# Designing a nanobody against a 2Fe-2S ferredoxin-type protein

The target is a 2Fe-2S ferredoxin-type domain-containing protein from Acidobacteriota, possibly just one domain of it.

Target sequence: MAAPTTLFRPFTRLVKITILGKEFEVPENNPLLRCFQYLAPEAISYGRFCWNGECQSCRISFDLGDESASRAAISCKLMVQDGMRINGLTSEIRYGLRTLDLPKADE

Starting nanobody, numbered sequentially along the chain: QVQLVESGGGLVRTGGSLRLSCAASGSSVFIILTKWYRQAPGLQREWIATISYTGRTSYASSVEGRFTGSRENEETVYLYLNNLEPEDTAVYYCEVNLVGYFRPYWGQGTQVTVSS

Structure prediction before any mutation:
Amino acid sequence: MAAPTTLFRPFTRLVKITILGKEFEVPENNPLLRCFQYLAPEAISYGRFCWNGECQSCRISFDLGDESASRAAISCKLMVQDGMRINGLTSEIRYGLRTLDLPKADE
Amino acid sequence: QVQLVESGGGLVRTGGSLRLSCAASGSSVFIILTKWYRQAPGLQREWIATISYTGRTSYASSVEGRFTGSRENEETVYLYLNNLEPEDTAVYYCEVNLVGYFRPYWGQGTQVTVSS
């Protein structure tokens, strides 16, 4: 199963997000899973994601700042916001982002 | 399975100090982010501190200058409570995000009681 390779939604600027404590710049006006694809095109494109909200592979949790409570979301349906901090990822997303030098728990 | 345990609460006099800990146990745990909350009887839960795995901290104005968070290691975060006042009486909770898990975990809380 391969991810759609459709064009990104139109964007004119990048916004800042944090993934597991590291900062990245990603396209505005796009779902978060698409932003992960921007950062790791091949691994995310060929990952086992449905891109239509039907599976659970792209689940994440995020907050919007230190006082904000963490919220779960499906990244293929969550539009990115500047300052969004992704603090929890499924193993499928973590594997797809493995080239980004994110923190690892030894197993 | 992952288990999250807060500890270090107790009864202290006004002006006293306590050290709370938030410890995750389980296979391959690594705390990314810890948020501390407290809840006094009849009140809404209040955010009080955030500690990241990089050591960055932030505090609610009600506790800034008196409470200090620190990351001990990948599995344990401390919150030092100094110059305690009766108004600090509450159950203290930690919420943690762990590498490898999409959702945060909460402890069951530790009671802090400050007598005059």

All structures and effects on binding described here are computed, and none has been checked by experiment.

## K35S

What happens when the binder's Lys35, in CDR1, becomes serine? Computed binding goes down sharply, and the variant finds no reliable pose. Lys35 forms a salt bridge with the target's Asp63 and hydrogen bonds to the backbone of Gly65 and Ser68. Serine probably lacks the reach and charge to replace these, even though it removes a like charge near the target's Arg85.

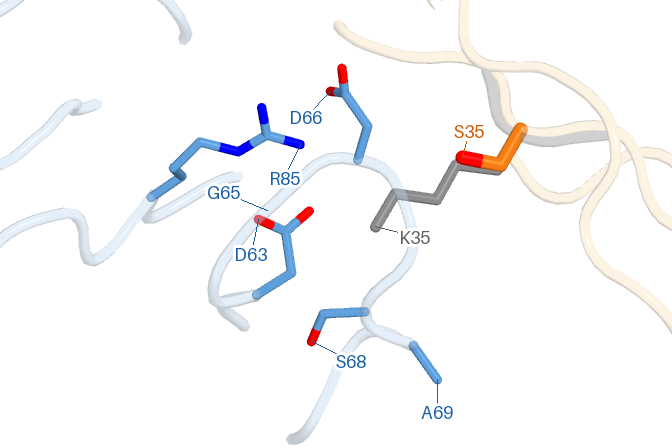
K35S overlaid on the earlier pose near Asp63, Gly65 and Ser68, with the old side chain gray, the new one orange and target residues blue. Throughout, dashed lines are the polar contacts of just the one model drawn; the description keeps to bonds found in a majority of the models.

## F30L and T50S

Can CDR1 and CDR2 each take a smaller side chain, with F30L and T50S? The modelled interface improves, and this becomes the working design. Leu30 keeps the phenylalanine's contact with the target's Ala105 but leaves Pro103. Ser50 hydrogen bonds to the target's Asp66, whose backbone the threonine engaged.

Elsewhere, the binder's Phe102 gains packing against the target's Ser61, Ala72 and Gly88, while binder residues Trp47, Tyr53 and Glu95 lose hydrogen bonds. The snugger fit of Phe102 may outweigh those losses, but neither mutation can be credited alone.

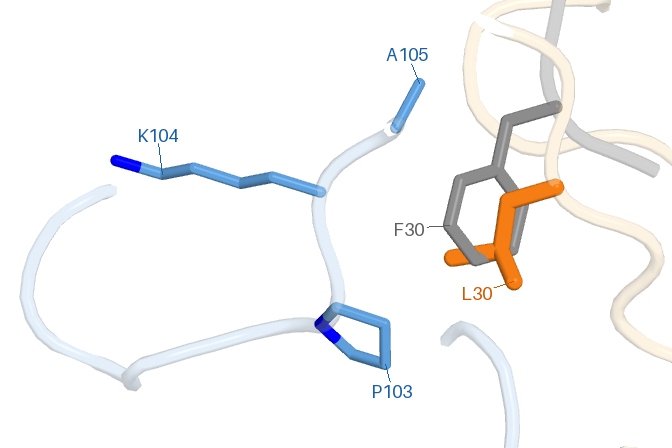
F30L beside the target's Pro103, Lys104 and Ala105.

## S28D and L30V

How does CDR1 respond to S28D with L30V? The predicted effect is strongly negative, with no dependable placement on the target. Ser28 hydrogen bonds to the backbone of the target's Asp106, and Leu30 rests on Ala105. Aspartate could be repelled by Asp106 and Glu107, or valine could be too short.

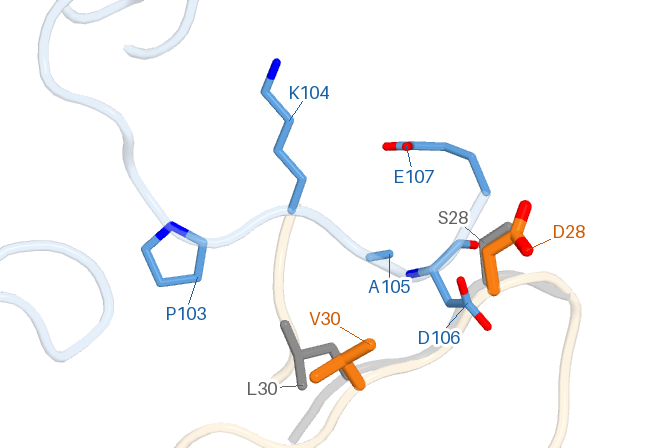
S28D and L30V overlaid on the earlier pose, along target residues Pro103 to Glu107.

## S50R and S58K

Would positive charges in CDR2, from S50R and S58K, suit the target? The modelled interface deteriorates severely, leaving the pose uncertain. Both serines hydrogen bond to the target's Asp66. Although that residue is acidic, long basic side chains may crowd it and meet repulsion from the target's nearby Arg85.

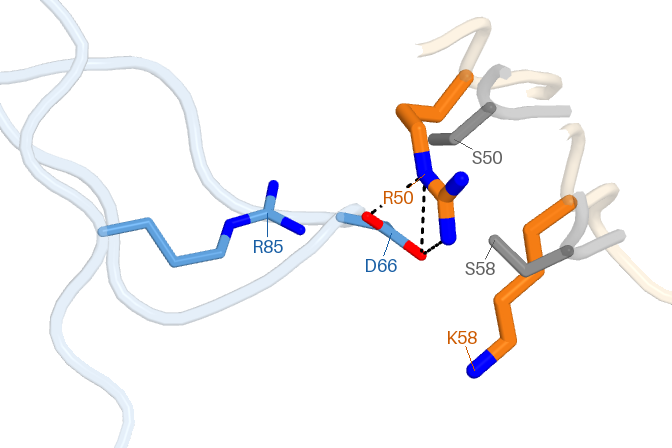
S50R and S58K with the target's Asp66 and Arg85.

## V99E and F102M

What do V99E and F102M do to CDR3? Together they are predicted to be highly deleterious, and no convincing complex emerges. Val99 lies against the target's Pro103 and Lys104, while Phe102 covers a patch formed by Arg59, Ile60, Ser61, Ala72, Gly88 and Leu89. Adding charge at a packing site or trading a flat ring for a flexible chain could each be responsible.

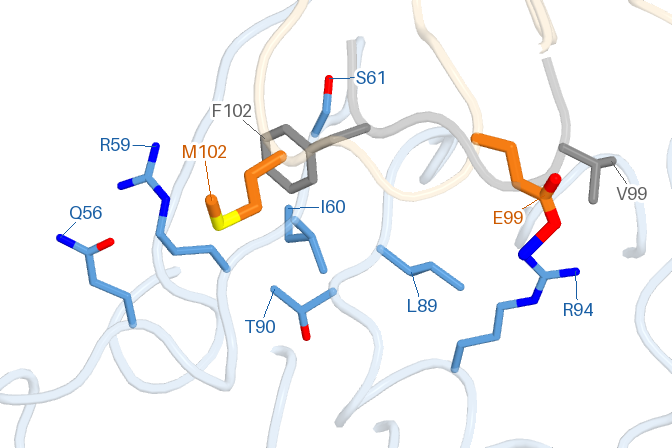
V99E and F102M near the target's Arg59, Ser61, Leu89 and Arg94.

## S28D and S58D

Suppose two serines become aspartates, through S28D and S58D? Computed binding falls steeply, again without a trustworthy pose. Ser28 and Ser58 hydrogen bond to the target's Asp106 backbone and to Asp66, respectively, so each new negative charge would sit beside another. Repulsion is plausible at either site.

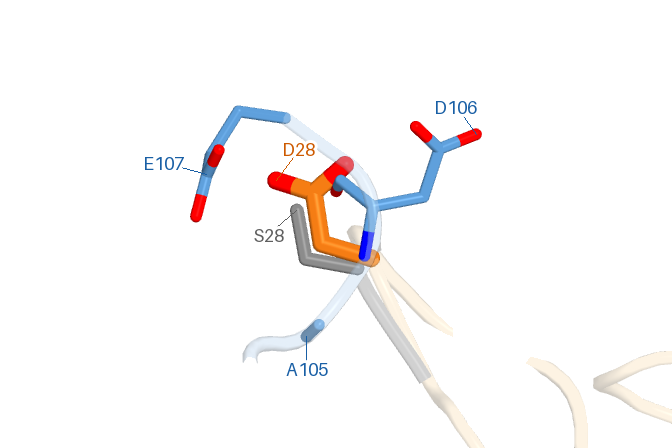
S28D overlaid on the earlier pose beside the target's Ala105, Asp106 and Glu107.

## I32V

How much does one methyl group matter, when I32V removes it from CDR1? The predicted effect is large and negative. Ile32 spans the target's Leu20 and Pro103, whereas valine reaches only Leu20. The extra carbon seems to help fill this hydrophobic site.

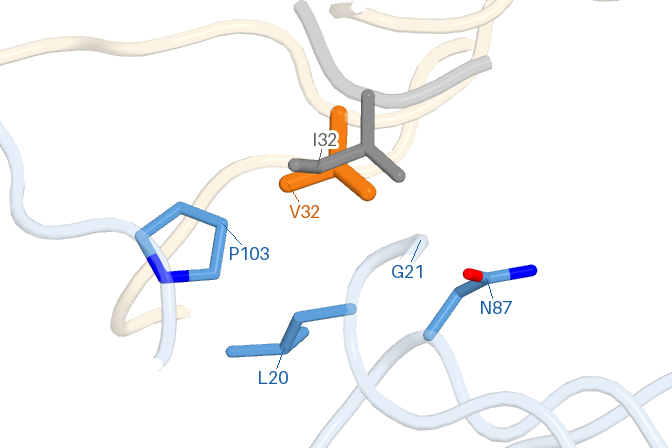
I32V among the target's Leu20, Gly21, Asn87 and Pro103.

## Y53I

What if Y53I replaces an aromatic ring in CDR2 with a branched chain? Computed binding goes up, and Ile53 joins the working design. Isoleucine sits against the target's Gly21 and Pro103, just as tyrosine does. A compact nonpolar group may fit better, though the contacts themselves do not explain the gain.

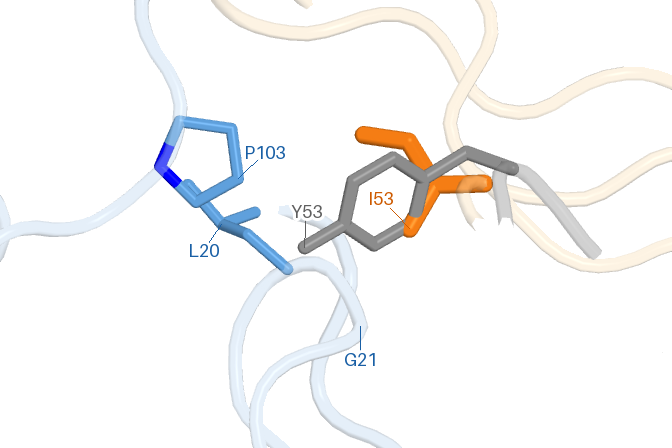
Y53I next to the target's Leu20, Gly21 and Pro103.

## K35N and F102Q

Can amides serve in CDR1 and CDR3, with K35N and F102Q? The modelled interface deteriorates badly, and the binder's position is unresolved. Asparagine cannot reproduce the lysine's salt bridge with the target's Asp63, and glutamine puts a polar group where the ring meets Ile60 and Leu89. Either loss might suffice.

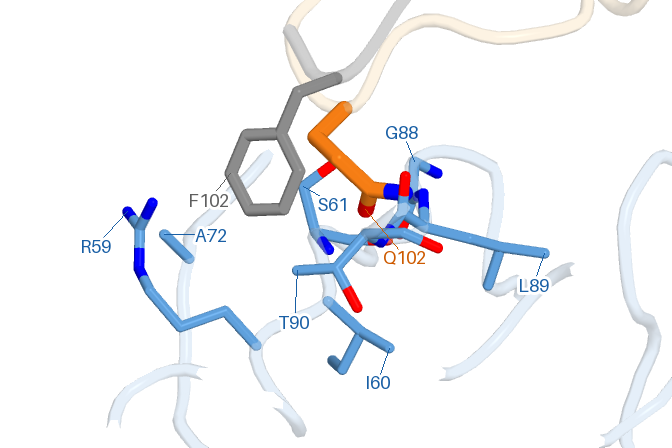
F102Q overlaid on the earlier pose near the target's Arg59, Ile60, Ser61 and Leu89.

## S58N and G100Q

And if the side chains grow, with S58N in CDR2 and G100Q in CDR3? This step is predicted to be strongly deleterious. Asn58 keeps a hydrogen bond to the target's Asp66, and Gln100 lies against Arg94 and Ala105, where glycine only grazes Arg94. The binder's Ser28, however, loses its hydrogen bond to the target's Asp106. These changes hardly account for so large a drop, although CDR3 may need the backbone freedom of glycine.

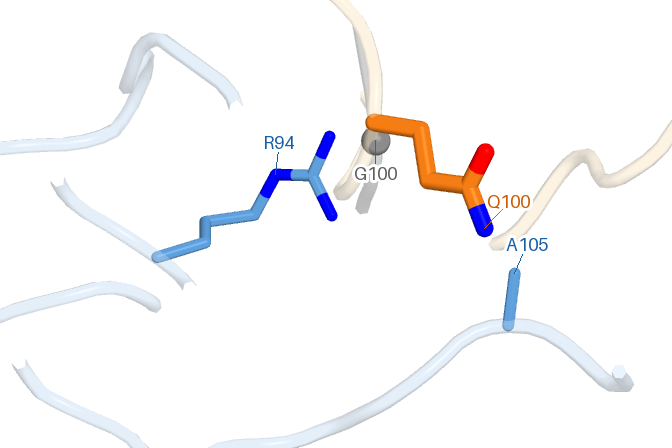
G100Q beside the target's Arg94 and Ala105.

## L30F and R56K

What comes of restoring phenylalanine with L30F while making R56K in CDR2? Computed binding drops a long way. Phe30 meets the target's Ala105 as leucine does, and Lys56 loses the arginine's faint contact with Glu23. In CDR3, Val99 gains contact with the target's Ala105, but Phe102 loses Leu89. The larger ring may shift the binder, although the lysine could also contribute.

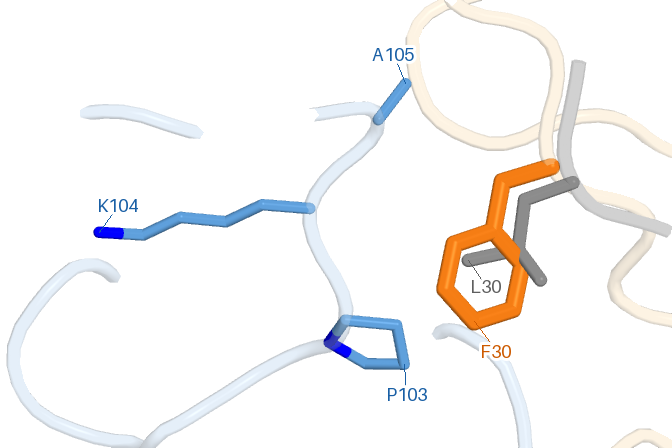
L30F with the target's Pro103, Lys104 and Ala105.

## S50G

Does CDR2 need the side chain that S50G removes? The predicted effect is negative. The serine's hydrogen bond to the target's Asp66 gives way to a glancing contact, suggesting that the hydroxyl is useful. The binder's Ser28 also loses its bond to the target's Asp106, while Leu33 gains contact with the target's Arg85.

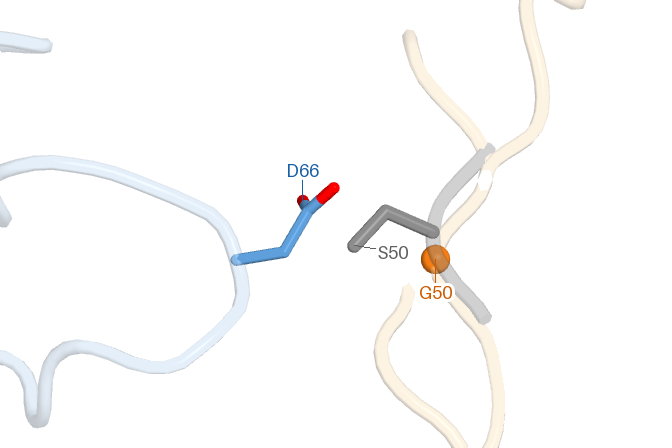
S50G next to the target's Asp66.

## L30I and S50T

How do the close substitutions L30I and S50T fare? The modelled interface deteriorates. Ile30 still touches the target's Ala105, which the binder's Val99 now also reaches, and Thr50 both hydrogen bonds to and presses against Asp66. The binder's Ser28 again loses its bond to the target's Asp106. Both new residues branch close to the backbone, which may subtly disturb the fit.

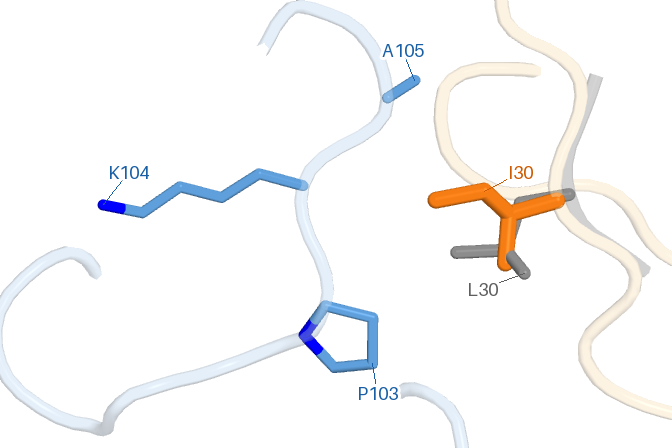
L30I alongside the target's Pro103, Lys104 and Ala105.

## F102L

Can leucine stand in for the CDR3 ring, in F102L? Computed binding goes down. Leu102 keeps the backbone hydrogen bond to the target's Ser61 and much of the packing, but no longer lies against Ser61 or Ala72. The binder's Ile53 also loses the target's Gly21. Hydrophobicity alone appears insufficient, and the breadth of the ring probably matters.

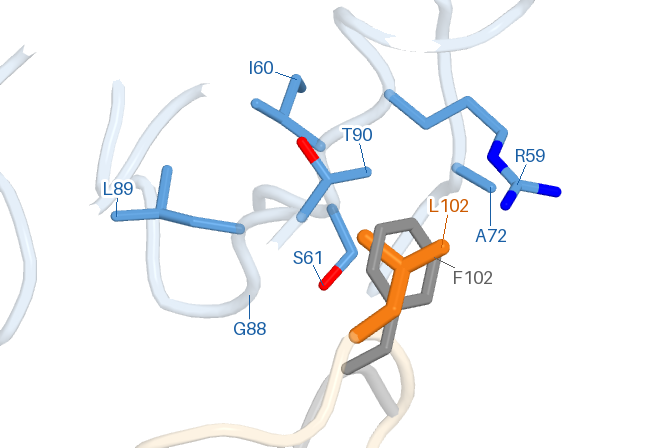
F102L among the target's Arg59, Ile60, Ser61, Ala72, Gly88 and Leu89.

## L30Y

What does tyrosine bring to CDR1, with L30Y alone? It is predicted to be very deleterious. Tyr30 contacts the target's Pro103 in place of Ala105. As with L30F and R56K, the binder's Val99 picks up the target's Ala105 while Phe102 loses Leu89. The repeated pattern suggests that a ring at position 30 unsettles CDR3.

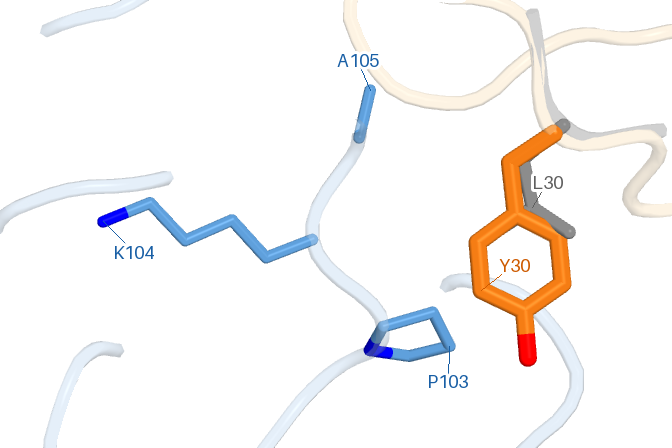
L30Y near the target's Pro103, Lys104 and Ala105.

## Y101R and R103L

What happens when Y101R and R103L move a positive charge along CDR3? The step is predicted to be beneficial, and both mutations enter the working design. Arg101 only brushes the target's Asn87 and Gly88, as tyrosine does. Leu103 lightly touches the target's Ser61, where arginine has no lasting contact, and the binder's Leu33 gains packing against the target's Arg85. Such small changes leave the cause unclear, and the two mutations cannot be separated.

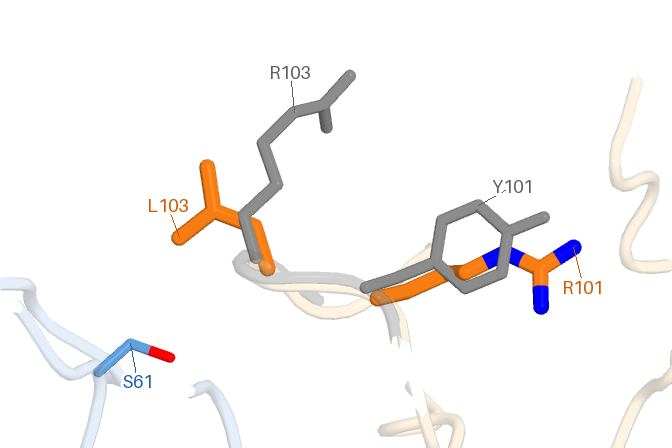
Y101R and R103L with the target's Ser61.

## The resulting design

The best design overall carries F30L, T50S, Y53I, Y101R and R103L. Its computed binding is far better than that of the starting nanobody, and its interface is modelled with confidence.

Final sequence: QVQLVESGGGLVRTGGSLRLSCAASGSSVLIILTKWYRQAPGLQREWIASISITGRTSYASSVEGRFTGSRENEETVYLYLNNLEPEDTAVYYCEVNLVGRFLPYWGQGTQVTVSS

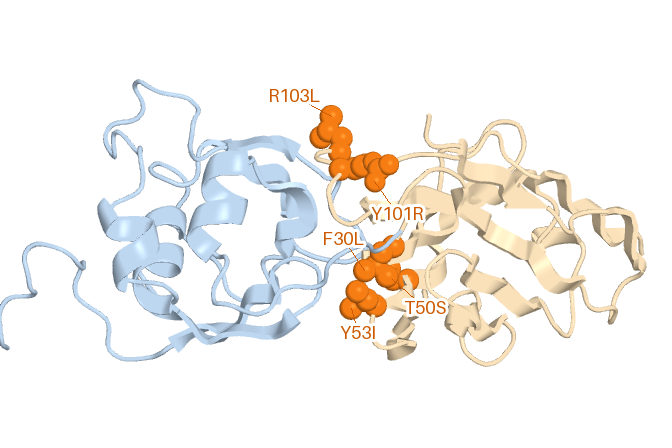
The whole final complex, with the target pale blue, the binder pale orange and side chains that differ from the start as orange spheres.

## What this target wants from a binder

The predictions favor a long, positive lysine at binder position 35, reaching the target's Asp63 and the neighboring backbone. They also favor phenylalanine at 102, spread across the target's Arg59 to Ser61, Ala72, Gly88 and Leu89.

Around the target's Leu20, Gly21 and Pro103 to Ala105, medium-sized aliphatic side chains do best: the binder's Leu30, Ile32 and Ile53, alongside Val99. The target's Asp66 suits small hydroxyl groups, supplied by the binder's Ser50 and Ser58. The binder's Arg56 forms a salt bridge with the target's Glu23 in the final model, and Arg101 with Leu103 is favored as a pair.

The models argue against shortening Lys35 or Ile32, removing the hydroxyl at 50, placing tyrosine at 30 or giving up the ring at 102. On the weaker evidence of paired mutations, they also discourage aspartate at 28, charged residues at 50, 58 or 99, and replacing Gly100.